User: The target is a flowering-plant bis(5'-adenosyl)-triphosphatase: MDTVAGSKYRFGPHEIDERQVFRTSPLSFAIVNIRHTRPGHVLVCPKRLVKRFADLSPDETSDLWIMAKEIGARVEQYHRASSLTFTIQDGPHSGQTVPHVHVHIVPRRKEDFENNDNNKGMMNAKNETLDLDIERKDRTMEEMAQEAKEYRALFS

The starting design is a 92-residue minibinder: SVDREKIKKQLGNYILELRLMSDPDSKFVDEVEEAARKAVKELRGNPDPKKILEILLKELDKIYEKHKENLGDIQKEIFNLMKKAIEDEIAN

Co-folded model of the target and the binder:
């Protein structure tokens, strides 16, 4: 059998390969991001294809945010961050382009390494900044699968 | 005069923030990044770097007008800060 069955998970119109998924609950799932942004930028989605936040059931709302809370704490610690951003782009005038409720989780840290002291110790700057002289590539499925594997281990 | 390394870093930081506040399939951020990359490349050794930045501002305005109905207030604010940084560099 060399054809792949349809994915169990969708993110709006996009099929999600199970290798991107690192956590599930009864009503939600979490995926690594295809874009290189900041370390630990992940997405938490309800399993049901619900476009707008107000259309979630109470159970879906609770399940989603409990998962986001749990994941946020772990990715913050794993990436040695000191803060988190949680956002939902809900509706076209809030920047929603994927028609599926999702919570962005972004670990954040102070960029004081460049300004305070040991600037050479901040050689991970390309993981926290975008260098416009270096070609940017989306992550491969192999890279996403490896990251998802690392995050699954945080819940073992 | 234009400081290429300074403006390159500022543009990269703003574009990264736009991506953090956008869905992964955002065409707006893709187009902004592409315009910025072109401008940064053309600044290398250019005898008229302010003209390059003026062209970038015009392209950014076109990109903004194309997408603005689908932008949130935070995306608009970051975009405006990015334009301000370019304008300040031209004025320097």
């Amino acid at each position: 059998m060399d054809t792949v069955a349809g994915s169990k998970y969708r993110f709006g119109p996009h099929e999600i390969d199970e290798r991107q998924v690192f956590r599930t609950s009864p009503l939600s799932f979490a995926i690594v991001n295809i874009r290189h942004t900041r370390p630990g930028h992940v997405l938490v989605c309800p399993k049901r294809l619900v476009k707008r936040f107000a259309d979630l059931s109470p159970d879906e709302t609770s399940d989603l945010w409990i998962m986001a809370k749990e994941i946020g704490a772990r990715v913050e610690q794993y990436h040695r961050a000191s803060s988190l951003t949680f956002t939902i782009q809900d509706g076209p005038h809030s920047g929603q382009t994927v028609p599926h409720v999702h919570v962005h989780i972004v670990p954040r840290r102070k960029e004081d390494f460049e300004n305070n002291d040991n600037n050479k110790g901040m050689m991970n700057a390309k993981n926290e900044t975008l260098d416009l002289d270096i070609e940017r590539k989306d992550r491969t499925m192999e890279e996403m699968a490896q990251e998802a594997k690392e995050y699954r281990a945080l819940f073992s | 005069s234009v400081d290429r390394e300074k403006i390159k870093k500022q543009l990269g930081n703003y574009i990264l923030e736009l991506r953090l506040m956008s869905d992964p399939d955002s065409k707006f951020v893709d187009e902004v990044e592409e315009a910025a990359r072109k401008a940064v490349k053309e600044l290398r050794g250019n005898p008229d770097p302010k003209k390059i930045l003026e062209i970038l501002l015009k392209e950014l305005d076109k990109i903004y007008e194309k997408h603005k109905e689908n932008l949130g207030d935070i995306q608009k604010e970051i975009f405006n800060l990015m334009k301000k940084a370019i304008e300040d560099e031209i004025a320097n």

How does it sit?

Reply: Its first helix lies along target Thr37, Arg38, Leu130 and Leu132. The following loop carries binder Asp23, Pro24 and Asp25 toward target Phe11, Thr97 and His102. Its second helix meets target Arg35 and Leu132, while binder Arg4, Lys8 and Arg44 pair with target Asp133. All structures and binding effects here are computed estimates, untested by experiment.

User: What happens with binder swaps Leu16→Ile, Leu20→Met and Asp23→Gly?

Reply: Leu16 rests on target Thr37, Leu20 on Thr37, Arg38, His41 and Val106, and Asp23 hydrogen-bonds to Thr97, Val98 and His102. The step is predicted to diminish binding sharply, leaving no reliable placement. Glycine cannot make aspartate's side-chain bonds, a plausible cause, though the swaps are not separated.

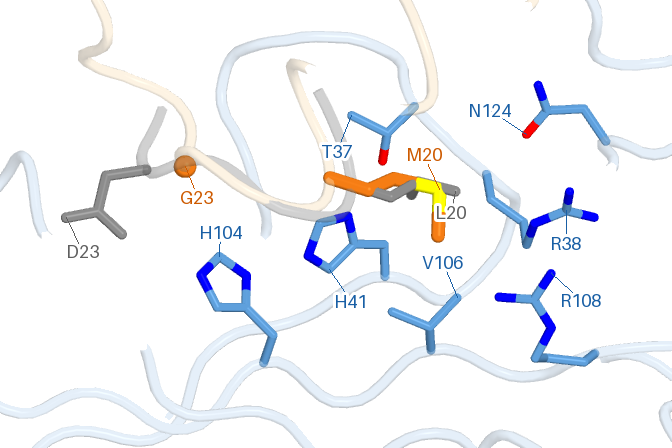
Leu20→Met and Asp23→Gly near target Thr37, Arg38 and His104, with old side chains gray, new ones orange and target residues blue. Here and below, any dashes link polar atoms that lie close in one sampled model; some don't hold up in repeat predictions, and the text doesn't count them.

User: And Ser22→Pro, Pro24→Thr and Glu69→Ala?

Reply: Ser22 grazes target Gln89 and His104, and Pro24 leans on Phe11. The backbones of Pro24 and Glu69 bond to target Arg35 and His93, respectively. A large reduction in affinity is expected, and the binder's position becomes uncertain. Moving a rigid proline may reshape the loop holding Asp23.

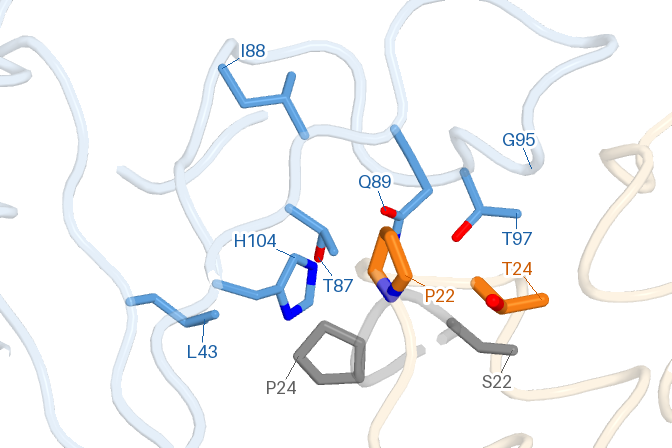
Pro24→Thr and Ser22→Pro, overlaid on the earlier pose, near target Leu43, Gln89 and His104.

User: What about Leu11→Phe, Asp23→Glu and Pro24→Lys?

Reply: Leu11 brushes target Leu132, while Asp23 and Pro24 make the loop contacts just described. Predicted binding diminishes greatly, with no trustworthy pose. Glutamate keeps the charge but reaches farther, and lysine gives up proline's rigidity, so either might spoil the fit.

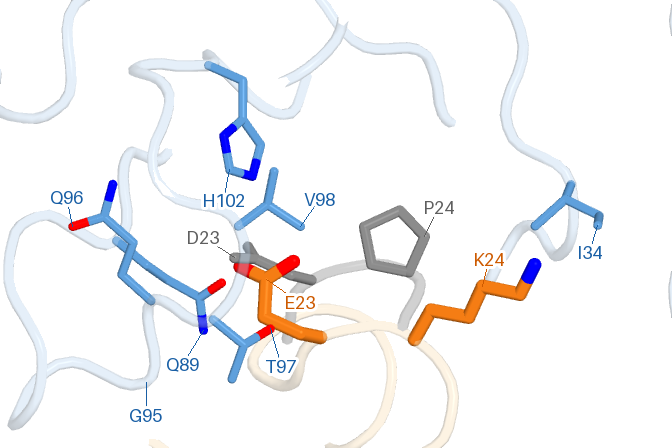
Asp23→Glu and Pro24→Lys near target Ile34, Thr97 and His102.

User: How do Leu16→Lys, Arg37→Lys and Arg44→Leu fare?

Reply: Leu16 touches target Thr37, Arg37 bonds to the backbone of Leu132 and Ile134, and Arg44 pairs with Asp133. These swaps are expected to reduce affinity severely, and no dependable complex emerges. Lysine may be unable to reproduce arginine's forked hydrogen bonding, and leucine cannot form a salt bridge.

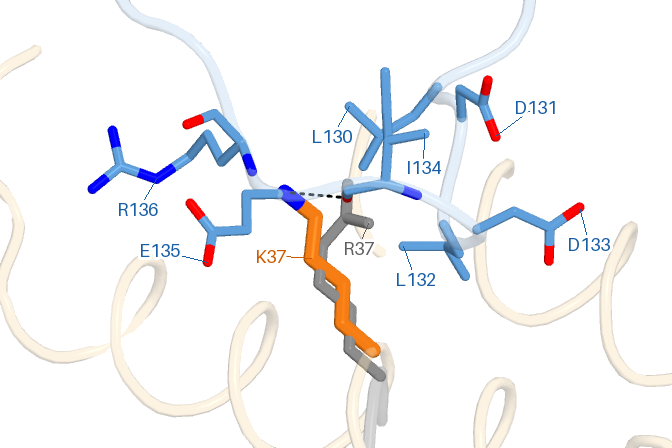
Arg37→Lys beside target Leu132, Asp133 and Ile134.

User: What do Met21→His and Glu69→Asp do?

Reply: Met21 lies against target Thr87 and bonds through its backbone to Gln89, as Glu69 does to His93. The pair is predicted to boost binding and becomes the working design. His21 only skims target Gln89 and Arg108, Asp69 keeps the His93 bond, and binder Asn70 gains one to the Gln96 backbone. That added bond may help, but neither swap can be credited alone.

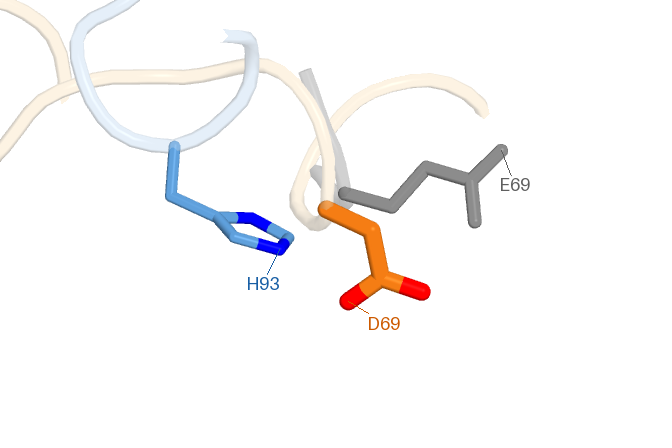
Glu69→Asp beside target His93.

User: From there, what about Leu20→Phe, Arg37→Pro and Gln75→Glu?

Reply: Leu20 sits among target Thr37, Arg38, His41 and Val106, Arg37 grips the Leu132 and Ile134 backbone, and Gln75 grazes Ser94 and Gly95. The expected result is reduced affinity. Phe20 trades target Thr37 for Arg108, and Glu75 stays peripheral. Pro37 still touches target Leu132 but loses the hydrogen bonds, and proline may also distort the helix.

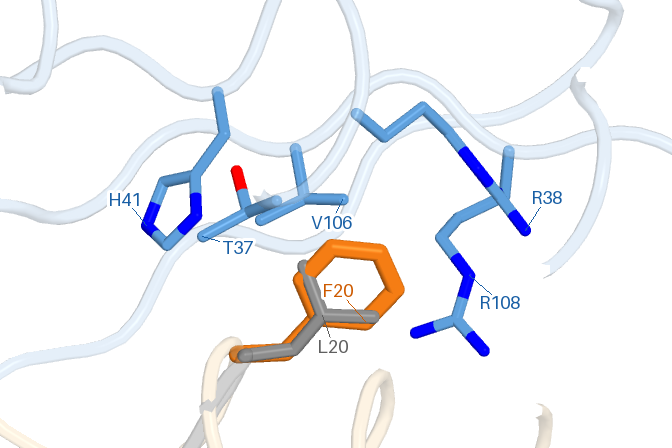
Leu20→Phe among target Thr37, Arg38, His41, Val106 and Arg108.

User: And Asn13→Arg with Glu33→Asn?

Reply: Asn13 has no consistent target contact, and Glu33 just reaches target Leu130. Binding is predicted to diminish steeply, with the pose unresolved. Those sparse contacts do not explain it, though added positive charge could be unwelcome near the target's arginines.

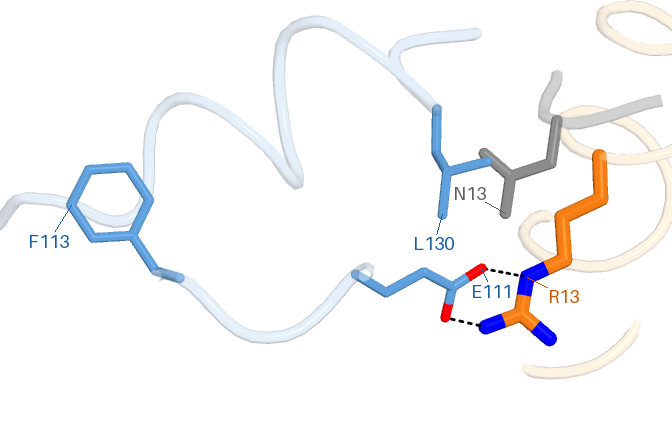
Asn13→Arg near target Glu111, Phe113 and Leu130.

User: What follows from His21→Gln, Asp23→Glu and Asp69→Leu?

Reply: His21 skims target Gln89 and Arg108, Asp69 bonds to His93, and Asp23 now bonds to Gln89, Thr97, Val98, His102 and His104. This step is expected to reduce affinity greatly. Glu23 retains bonds only to target Thr97 and His102, Gln21 makes little contact, and the bonds from binder positions 69 and 70 disappear. The polar site probably suits aspartate's shorter reach.

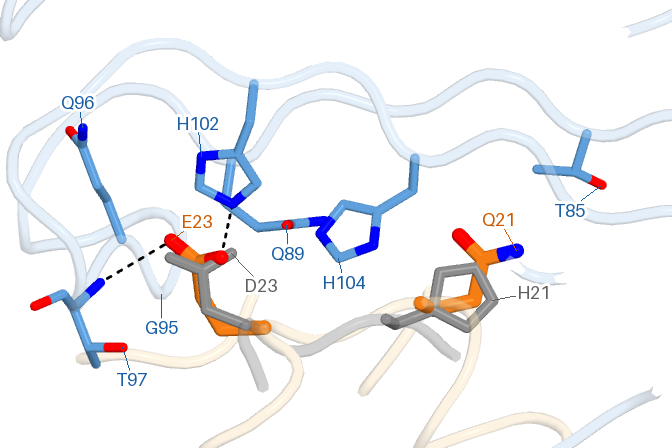
Asp23→Glu and His21→Gln near target Gln89, Thr97, His102 and His104.

User: How about Leu20→Phe, Val40→Phe and Leu71→Met?

Reply: Leu20 occupies its patch by target Val106, Val40 rests on Leu132, and Leu71 brushes Pro92, His93 and Gly95. Together the swaps are predicted to diminish binding. Phe20 loses target Thr37 and His41 while reaching Arg108, and Met71 changes little. Phe40 keeps target Leu132, but binder Ile15 loses it, suggesting that the rings shift the packing.

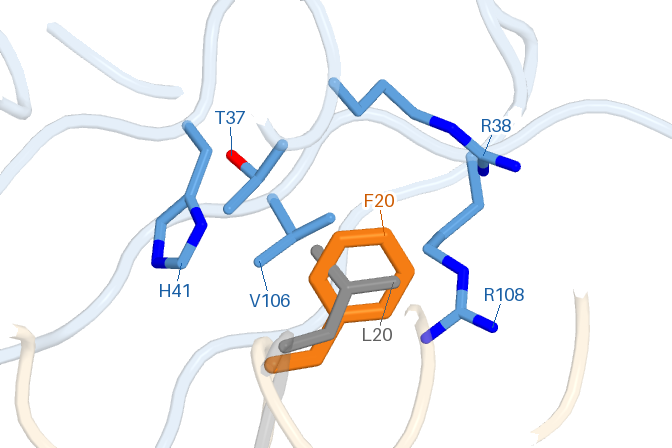
Leu20→Phe beside target Arg38, Val106 and Arg108.

User: What about Leu20→Ala, Ser26→Asn and Glu54→Arg?

Reply: Leu20 has those same neighbors, Ser26 grazes target Arg35 and Thr97, and Glu54 makes no lasting contact. Affinity is expected to be enhanced, so all three enter the working design. Ala20 packs only against target Val106, Asn26 stays marginal, Arg54 remains uninvolved, and binder Asn13 gains a bond to target Arg38. A smaller residue at 20 may let the helix settle better, though that swap is not isolated.

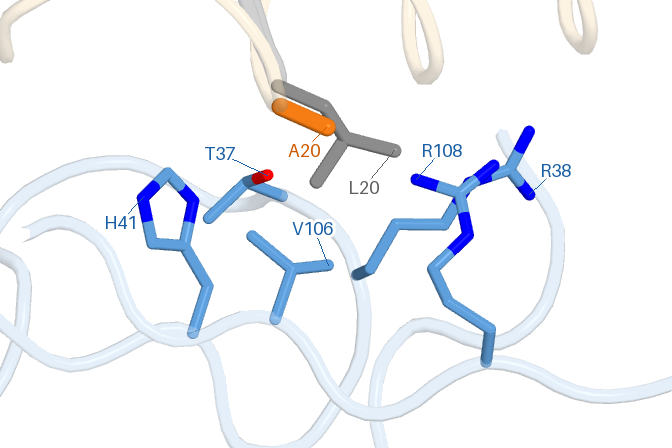
Leu20→Ala near target Thr37, Arg38 and Val106.

User: And Asn13→Asp with Arg44→Lys?

Reply: Asn13 now bonds to target Arg38 and Glu111, and Arg44 pairs with Asp133. Predicted binding is essentially unchanged, and the working design stays. Asp13 loses its contacts and Lys44 only grazes target Asp133, so those interactions seem dispensable here.

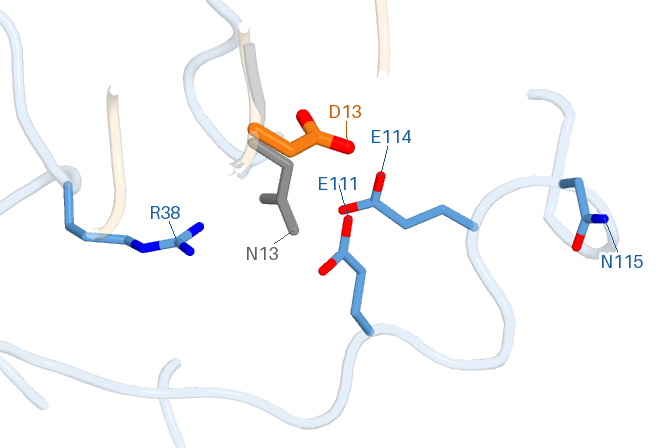
Asn13→Asp near target Arg38 and Glu111.

User: What do Gly12→Leu and Leu71→Glu do?

Reply: Gly12 lies lightly over target Leu130 and Leu132, and Leu71 skirts Pro92 through Gly95. They are predicted to diminish binding substantially. Leu12 presses on both leucines, Glu71 grazes only Pro92, and binder Arg4 and Lys8 lose their salt bridges to target Asp133 and Asp131, respectively. The added bulk may wedge the first helix away.

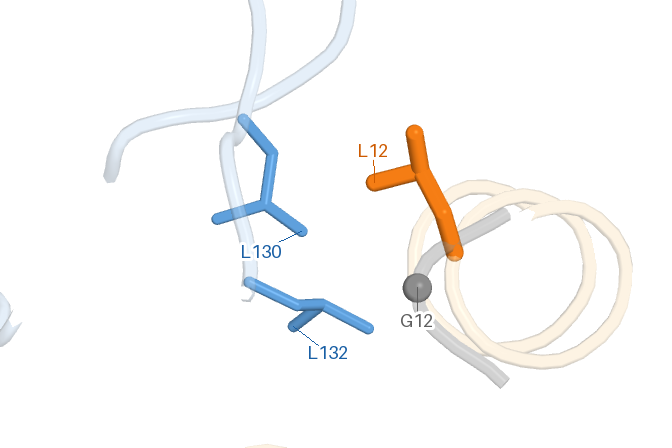
Gly12→Leu against target Leu130 and Leu132.

User: How do Glu17→Asp and Arg37→Tyr fare?

Reply: Glu17 bridges target Arg38 and Arg108, and Arg37 holds the Leu132 and Ile134 backbone. Expected affinity is much reduced. Asp17 reaches only target Arg38, while Tyr37 lies against Ile134 and Glu135 without the hydrogen bonds. Both losses could matter: one site seems to need glutamate's length, the other arginine's hydrogen donors.

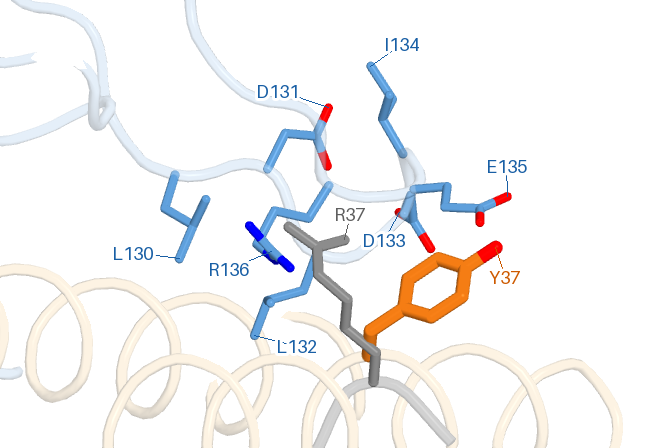
Arg37→Tyr beside target Leu132, Ile134 and Glu135.

User: What about Gly12→Phe and Gly72→Leu?

Reply: Gly12 sits by the target leucines, and Gly72 brushes target His93, Ser94 and Gly95. The prediction is greatly diminished binding. Phe12 packs against the leucines and Leu72 against Ser94 and Gly95. Binder Lys41 gains a salt bridge to target Glu135, but Arg4 loses Asp133 and Leu16 loses Thr129. The new contacts probably come at the cost of crowding.

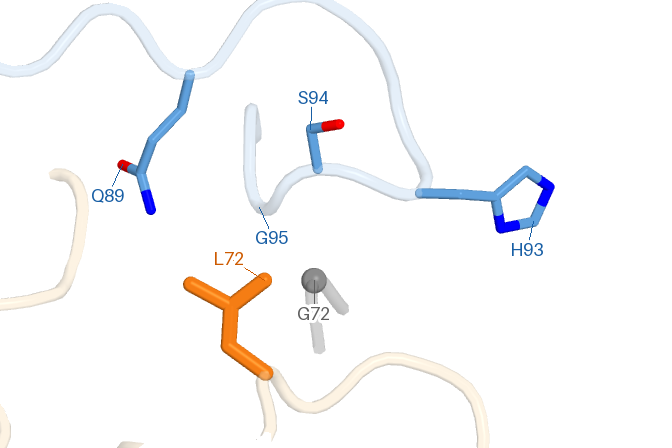
Gly72→Leu near target His93, Ser94 and Gly95.

User: And Arg4→Met with Arg19→Leu?

Reply: Arg4 pairs with target Asp133, while Arg19 sits near the like-charged Arg35. Affinity is expected to stay about level, so neither swap is kept. Met4 loses contact and binder Lys8 lets go of target Asp131, whereas Leu19 nestles against target Thr37 and Arg136. Relieved repulsion may offset the lost salt bridges.

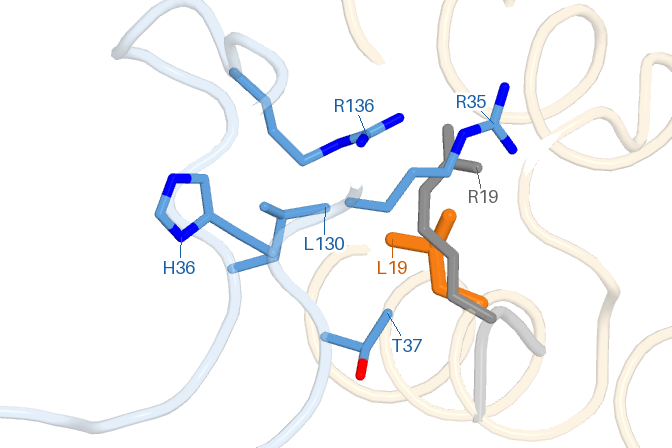
Arg19→Leu near target Arg35, Thr37 and Arg136.

User: What comes of Gly12→Ala and Ala20→Ile?

Reply: Gly12 grazes the target leucines, and Ala20 touches Val106. This pair is predicted to diminish binding. Ala12 packs on the leucines and Ile20 adds target Arg38, but binder Asn13, Leu16 and His21 lose their respective contacts with Arg38, Thr129 and Gln89. Even modest extra bulk may unseat this helix.

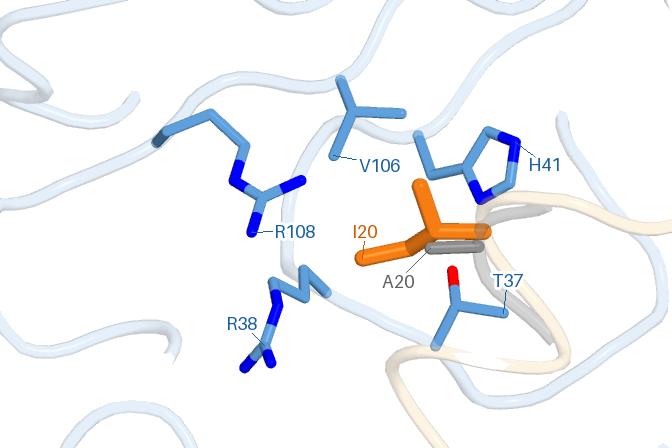
Ala20→Ile beside target Arg38 and Val106.

User: How about Arg19→Tyr and Ile74→Glu?

Reply: Arg19 faces the positive charge of target Arg35, and Ile74 has no regular target contact. The step is expected to enhance affinity, and both swaps join the working design. Tyr19 lies against target Arg35 and Thr37, binder Asp25 adds packing with His14, and Glu74 stays out of contact. An aromatic ring plausibly turns repulsion into useful contact with arginine, although Glu74 may contribute indirectly.

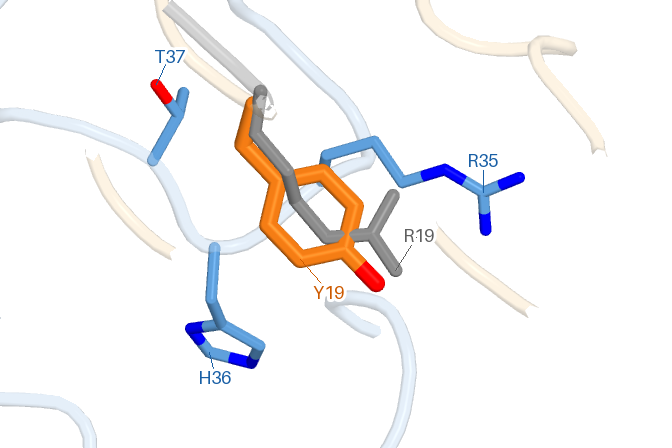
Arg19→Tyr beside target Arg35, His36 and Thr37.

User: And Leu11→Pro with Leu71→Ile?

Reply: Leu11 brushes target Leu132, and Leu71 skirts Pro92 through Gly95. Predicted binding diminishes. Pro11 packs against target Leu132 and Ile71 remains marginal, while the binder's Arg4–Asp133 and Lys8–Asp131 salt bridges to the target vanish. Proline may kink the helix carrying them.

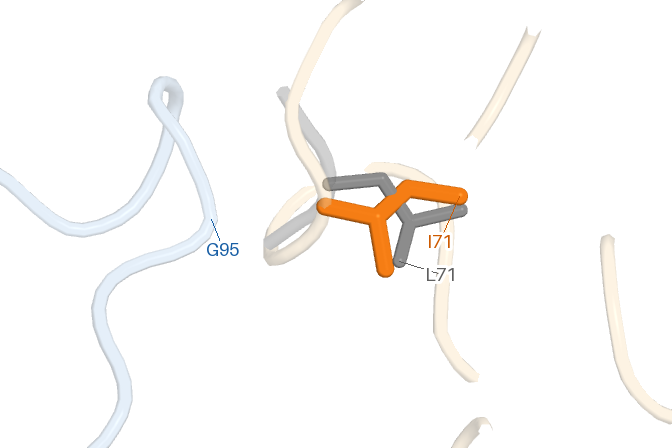
Leu71→Ile near target Gly95.

User: Which design comes out best overall?

Reply: The one carrying Arg19→Tyr, Leu20→Ala, Met21→His, Ser26→Asn, Glu54→Arg, Glu69→Asp and Ile74→Glu. It is predicted to bind far better than the start, with a confidently modeled interface. Its sequence is: SVDREKIKKQLGNYILELYAHSDPDNKFVDEVEEAARKAVKELRGNPDPKKILRILLKELDKIYEKHKDNLGDEQKEIFNLMKKAIEDEIAN

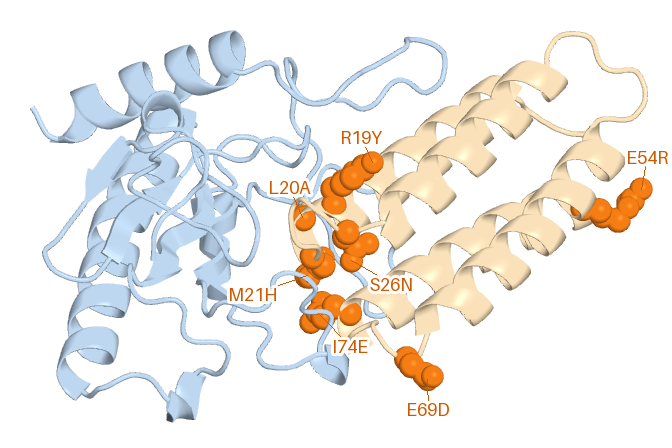
The final complex, with the target pale blue, the binder pale orange and side chains that differ from the start as orange spheres.

User: What does this target want from a binder?

Reply: Since the swaps come in groups, each preference is an inference. The predictions favor a short acid at binder position 23, bonding to target Thr97, Val98, His102 and His104, followed by Pro24 against Phe11 and Asp25 by His14. They favor Glu17 spanning target Arg38 and Arg108, Arg37 bonding to the Leu132 and Ile134 backbone, and an aromatic residue at 19 against Arg35.

Binder Ile15 and Val40 supply hydrophobic contact with target Leu132, and Lys8 complements Asp131 and Asp133, while the salt bridges from Arg4 and Arg44 look more negotiable. Where the first helix comes close, small residues are favored: glycine at 12 and alanine at 20. The predictions argue against bulk at those positions, prolines within the contacting helices, and altering the loop around Asp23.